A helical minibinder for NusB

The starting design is a 64-residue minibinder that lays two helices against NusB, a transcription antitermination protein from Gammaproteobacteria.

Target sequence: MCMSHDDKQTAATGSPAVKPGKKRAVVQQANIARARARRFAMQAVYQHLLTGDEFAVIAPQVKAREADKDFDVFFFDDILAGISEFKDNFNTQIAPFVSRPLAQLDIVEHAILLVGAYELNNGSTPPKVVINEAIVIAKKFGADDSHKFINGVMDKLYQSLKGTS

Starting binder sequence: NREKIKKQIRRNLKKLKRMIEYMIEAAKKSNSKDSKEIRKERKEFLKLLISLYKELVKKLKKLN

Co-folded model of the target and the binder:
Amino acid sequence: MCMSHDDKQTAATGSPAVKPGKKRAVVQQANIARARARRFAMQAVYQHLLTGDEFAVIAPQVKAREADKDFDVFFFDDILAGISEFKDNFNTQIAPFVSRPLAQLDIVEHAILLVGAYELNNGSTPPKVVINEAIVIAKKFGADDSHKFINGVMDKLYQSLKGTS
Amino acid sequence: NREKIKKQIRRNLKKLKRMIEYMIEAAKKSNSKDSKEIRKERKEFLKLLISLYKELVKKLKKLN
């Protein structure tokens, strides 16, 4: 299947590059879709921590519930798969900076930190963006001071991971 | 083991009740700052939290 009837002709009749306004809109939509994926992953992790349900059960529920929204499903799946496999490692990385046992940590804050730990370890997203997105989620779903706590823990986690490379 | 599981469920129900209360209060206070999408997401999350509360209560009853 080296060629379709449409593939070269449609591209040839269109602009060779996306117009500046359209390129900015495409990037903004991709960022929005990723931000949605982070929020939905946080909610899935929240449910996992609360109930003990497996992500294999939770993830389809989230996808069905949010089917009408344009979110980055691959990014969502990557986050949950990473946490499913490496949760104990991420908790070990987080624990020194929390100042209390993780079992006593607010579940929304713990879920945010696990998503953040995945992203910092994965390295695909610039660390400043990862930390800022975690703060945004904390402002929207956490208690009044959660975002300050998230900022402090995530910054220390990033410095720790950077220093051990 | 059974009693440790019950204790954990009761702890989680307490945390969940507080979270539900936060989400209700947040809905009353911050309507003008947040996008329509975020307000809808919070309402949907609140519905999920209430559903999970009921689920955990059922699990606790089964262990009694």

The binder's first helix reaches the target's Tyr46, Leu50, Ala103, Ile107, Val108 and Ala143. Its second helix runs from a charged patch around the target's Arg36 and Arg39, past Phe141 and Tyr46, to Leu50. Every structure here is modelled, and every effect on binding is a computed judgment of the predicted interface, not a measurement. Each variant is made from, and compared with, the best design so far, called the incumbent.

1. Q: What does K15R do in the binder's first helix? A: Predicted binding is about the same. Lys15 hydrogen-bonds to the backbone of the target's Ala103 and lies against Ile107. Arginine does both and also bonds to the backbone of Leu105, with no evident benefit. The starting design remains the incumbent.

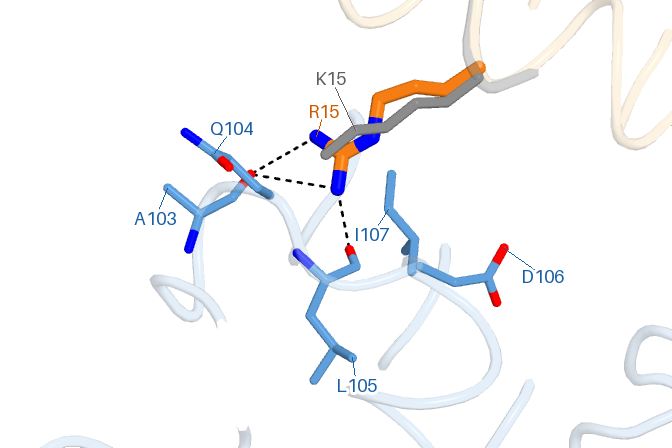
K15R near the target's Ala103, Leu105 and Ile107, with the old side chain gray, the new one orange and target residues blue. Throughout, dashed lines are the polar contacts of just the one model drawn; some don't hold up in repeat predictions, and the text doesn't count them.

2. Q: How does L16F, one position along, fare? A: It is strongly disfavored by the calculation. Leu16 rests against the target's Tyr46 and Leu50, whereas phenylalanine keeps only Leu50. The rigid ring probably fits this space poorly, and a new contact between the binder's Lys15 and the target's Gln104 does not compensate.

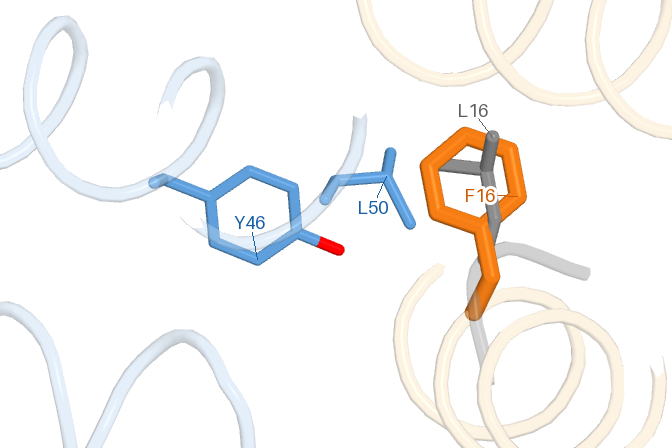
L16F with the target's Tyr46 and Leu50.

3. Q: What comes of L49I in the second helix? A: The variant is a poorer predicted binder. Both side chains touch the target's Tyr46, but the binder's Glu44 loses its salt bridge to the target's Lys69, and the binder's Leu52 leaves the target's Gln47. The change of shape may shift the helix a little.

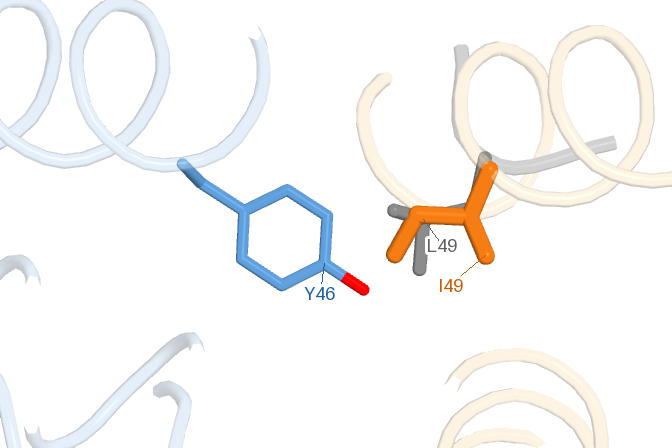
L49I beside the target's Tyr46.

4. Q: And M19I, in the middle of the first helix? A: It is expected to reduce affinity. Met19 contacts the target's Val108, and isoleucine adds Tyr46 and Asp106. The binder's Arg18 and Tyr22 also pick up the target's Asp106, and its Lys29 pairs with the target's Asp144. These gains do not explain the result, and methionine stays.

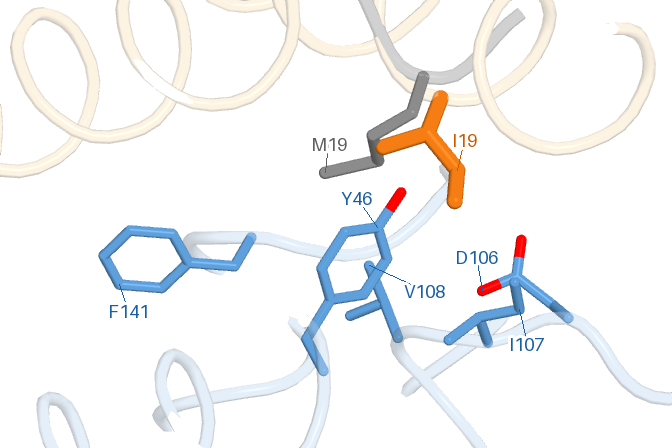
M19I among the target's Tyr46, Asp106 and Val108.

5. Q: What happens with N12F, earlier in that helix? A: The variant is far less likely to bind, by the model. Asn12 touches the target's Leu50 and hydrogen-bonds to its backbone. Phenylalanine keeps the touch but cannot form the bond. The lost bond, the added bulk or both could be responsible.

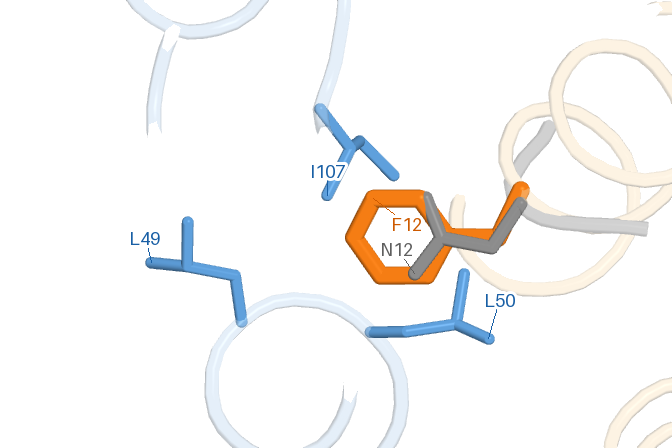
N12F near the target's Leu49, Leu50 and Ile107.

6. Q: What is the effect of L52N, late in the second helix? A: The predicted effect is positive, and this variant becomes the incumbent. Leu52 lies against the target's Gln47 and Leu50. Asparagine stays against Leu50 and hydrogen-bonds to Tyr46 and Gln47, suggesting that an amide suits these polar groups better than a hydrocarbon does.

The first helix adjusts too: the binder's Lys15, Met19 and Tyr22 gain contacts with the target's Gln104, Ile107 and Asp106, respectively. Meanwhile the binder's Glu44 loses its salt bridge, Leu56 leaves the target's Leu50, and Asn12 gives up its backbone hydrogen bond. That bond thus appears dispensable, making bulk the likelier problem with N12F.

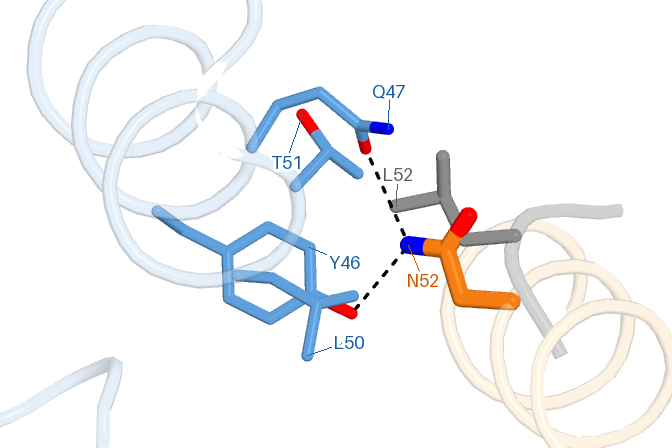
L52N with the target's Tyr46, Gln47 and Leu50.

7. Q: Where does A26L, toward the end of the first helix, leave the design? A: Expected affinity is essentially unchanged. Ala26 has no consistent partner, while leucine reaches the target's Lys140 and Phe141. There seems to be room for a larger side chain but little reward for it, so alanine stays.

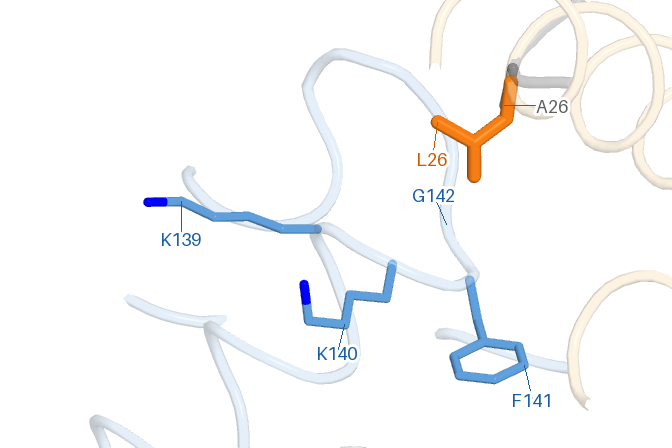
A26L near the target's Lys140 and Phe141.

8. Q: What follows from F45A, in the middle of the second helix? A: The predicted effect is strongly negative. In the incumbent, Phe45 nestles among the target's Gln43, Tyr46, Val108 and Phe141. With alanine, the model cannot place the binder reliably. Removing the ring presumably leaves a hollow at the center of the interface.

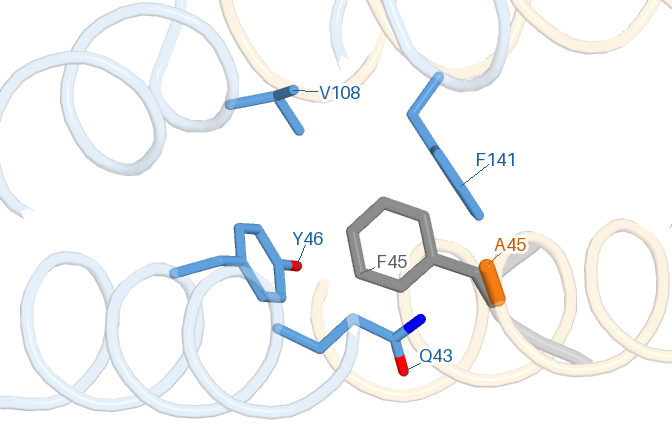
F45A, laid onto the earlier design's pose, with the target's Gln43, Tyr46, Val108 and Phe141.

9. Q: What about R42W, one turn earlier? A: This is a much poorer predicted binder. Arg42 donates a hydrogen bond to the backbone of the target's Lys140. The tryptophan variant has no trustworthy docked arrangement, so its contacts cannot be read. A broad, rigid ring may be unable to stand in for arginine's long, flexible reach.

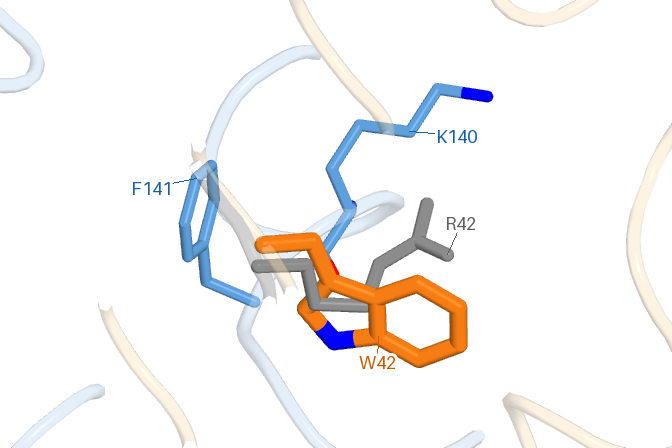
R42W beside the target's Lys140 and Phe141.

10. Q: How does the first helix respond to Y22R? A: The substitution is expected to reduce affinity sharply. Tyr22 hydrogen-bonds to the target's Asp106 and covers Asp106, Gly142 and Ala143. Arginine forms a salt bridge to Asp106 but, of that packing, retains only Ala143. The binder's Met19 also loses the target's Ile107, although its Glu41 and Leu56 gain contacts. Charge pairing apparently cannot replace a flat ring against this loop surface.

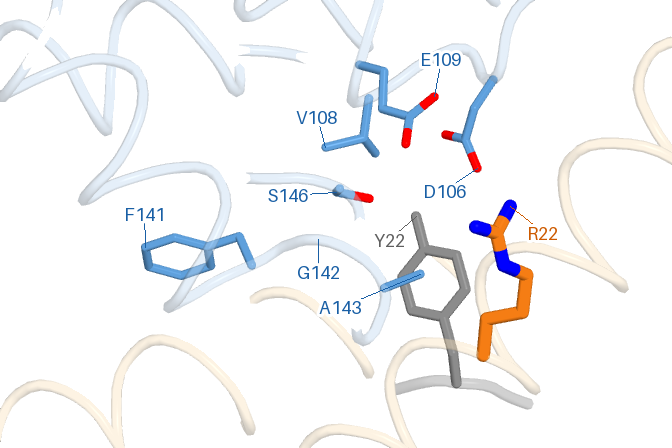
Y22R with the target's Asp106, Gly142 and Ala143.

11. Q: What does I38Q do near the start of the second helix? A: It is disfavored by the calculation. Ile38 leans on the target's Arg39 and Lys140, while glutamine keeps only Lys140. Both target residues have long hydrocarbon stems beneath their charges, which plausibly explains why a nonpolar neighbor suits them.

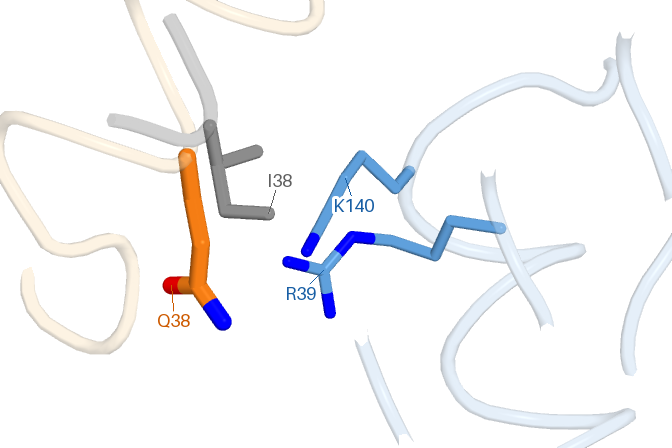
I38Q with the target's Arg39 and Lys140.

12. Q: How does L48T, farther along that helix, compare? A: The predicted effect is neutral. Leu48 sits against the target's Tyr46, whereas the shorter threonine only grazes Tyr46 and Gln47. This contact seems to contribute little, and the incumbent keeps its leucine.

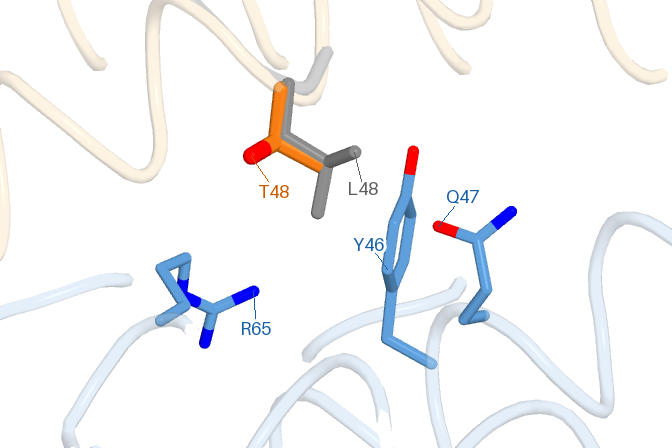
L48T near the target's Tyr46, Gln47 and Arg65.

13. Q: What is the result of E41N, also in the second helix? A: By the model, the variant is much less likely to bind. Glu41 forms a salt bridge with the target's Arg39 and rests against Phe40. With asparagine, the binder's placement becomes uncertain. The new side chain is both shorter and uncharged, so lost reach, lost charge or both may matter.

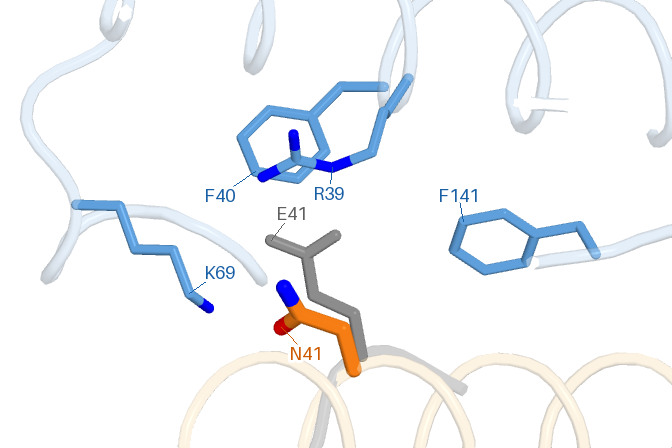
E41N, laid onto the earlier design's pose, with the target's Arg39 and Phe40.

14. Q: What does L49V do in the same helix? A: It is expected to enhance affinity, and the new incumbent carries it along with L52N. Valine touches the target's Tyr46 just as leucine does. The binder's Arg42 gains the target's Phe141, while its Met19, Met23 and Glu37 lose the target's Val108, Phe141 and Lys69, respectively. These contacts offer no clear explanation. A smaller side chain may let the helices settle better, but the disfavored isoleucine was tried before L52N, so the comparison is imperfect.

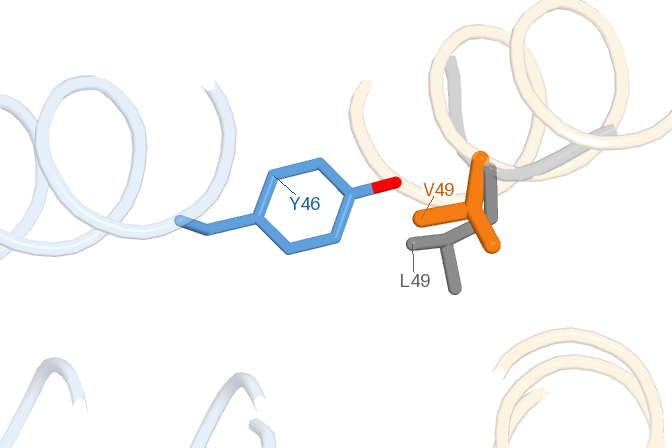
L49V beside the target's Tyr46.

15. Q: What happens with R11A in the first helix? A: The calculation shows no real preference. Arg11 only brushes the target's Ala103, and alanine has no lasting contact. The position appears peripheral, and arginine is retained.

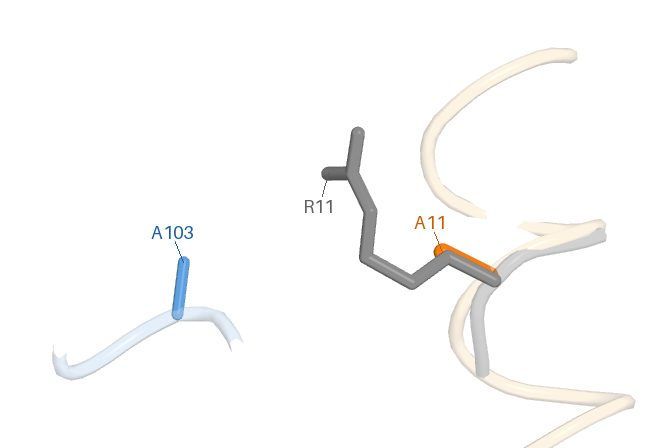
R11A near the target's Ala103.

16. Q: How does Y22L turn out? A: The variant is a poorer predicted binder. Leucine keeps the target's Ala143 but loses tyrosine's hydrogen bond to Asp106 and its coverage of Asp106 and Gly142. The binder's Met19 regains the target's Val108, while its Lys29 loses a salt bridge to the target's Asp144. Together with Y22R, this suggests that the site prefers a ring with a polar tip to either charge or hydrophobicity alone.

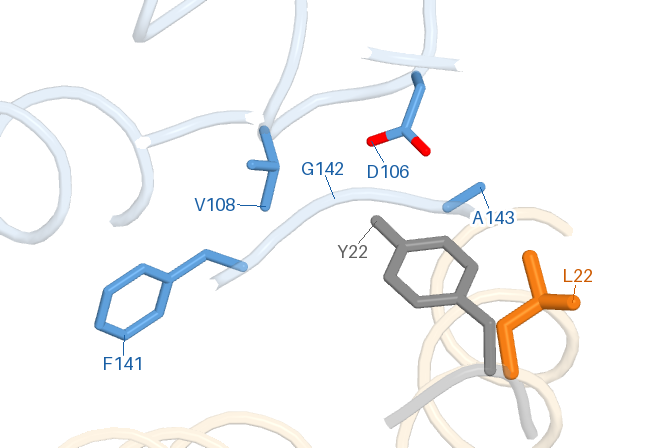
Y22L with the target's Asp106, Gly142 and Ala143.

17. Q: What does K15R do now that the incumbent carries L52N+L49V? A: Predicted binding again holds level. Here lysine already hydrogen-bonds to the backbone of the target's Ala103 and Leu105. Arginine preserves those bonds and the Ile107 contact but drops Gln104. Elsewhere, the binder's Glu37 meets the target's Lys69 and its Lys40 pairs with the target's Asp68, while its Glu41 nears the like-charged target Glu66. Either long, basic residue seems to serve, and lysine stays.

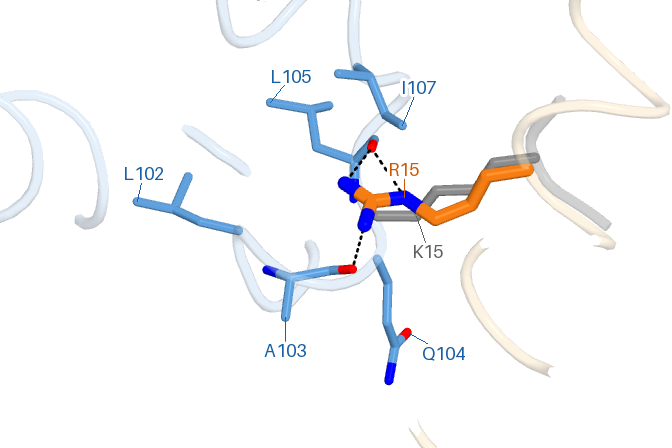
K15R with the target's Ala103, Gln104, Leu105 and Ile107.

18. Q: What does the model make of F45T? A: It is heavily disfavored. The fit of Phe45 among the target's Gln43, Tyr46, Val108 and Phe141 gives way to a complex that cannot be modelled with confidence. Threonine is probably too small for this largely nonpolar site, and its hydroxyl may be costly to bury.

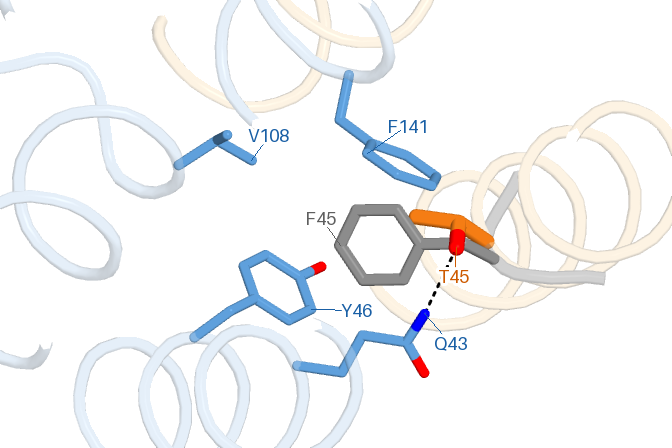
F45T with the target's Gln43, Tyr46, Val108 and Phe141.

19. Q: And F45V at the same position? A: The predicted effect is negative. Valine keeps the target's Gln43 and Phe141 but does not reach Tyr46 or Val108. The binder's Arg42 loses the target's Phe141, while its Glu41 gains that residue and its Glu37 gains the target's Lys69. Valine costs less than the similarly sized threonine, suggesting that nonpolar character helps, while spanning the site takes something larger. Phenylalanine stays.

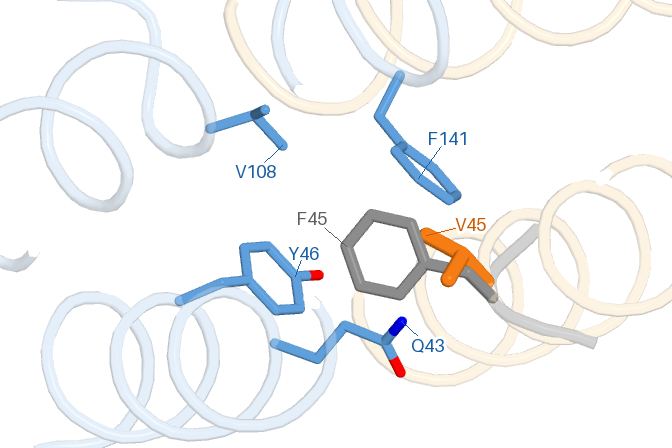
F45V with the target's Gln43, Tyr46, Val108 and Phe141.

The best design overall is L52N+L49V, a far better predicted binder than the start, with a confidently modelled interface.

Final binder sequence: NREKIKKQIRRNLKKLKRMIEYMIEAAKKSNSKDSKEIRKERKEFLKLVISNYKELVKKLKKLN

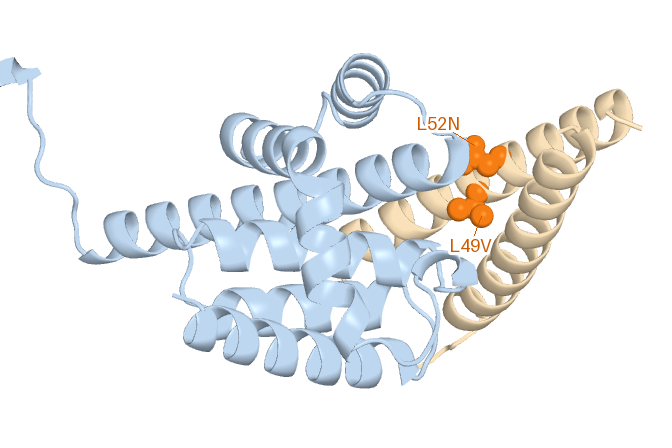
The whole final complex, with the target pale blue, the binder pale orange and the side chains that differ from the start as orange spheres.

What does this target want from a binder? At the center, the predictions favor a large aromatic side chain, Phe45, spanning the target's Gln43, Tyr46, Val108 and Phe141. Around the target's Tyr46 and Leu50, they favor leucine at binder position 16, a compact valine at 49 and a hydrogen-bonding asparagine at 52. Along the first helix, they prefer the small, polar Asn12, a long basic residue at 15 for the target's backbone carbonyls, the flexible Met19, and Tyr22 to cover the target's Gly142 and Ala143 while bonding to Asp106. Near the target's Arg39, Lys140 and Phe141, they favor the binder's nonpolar Ile38, acidic Glu41 and long, basic Arg42.

The predictions argue against bulky rings at binder positions 12, 16 and 42, isoleucine at 19 or 49, a polar amide in place of Ile38 or Glu41, and giving up the ring at 22 or 45. Positions 11, 26 and 48 tolerate the substitutions tried. Added contacts alone are a poor guide to predicted affinity here, and the calculation seems to favor side chains whose size, shape and polarity match the patch they face.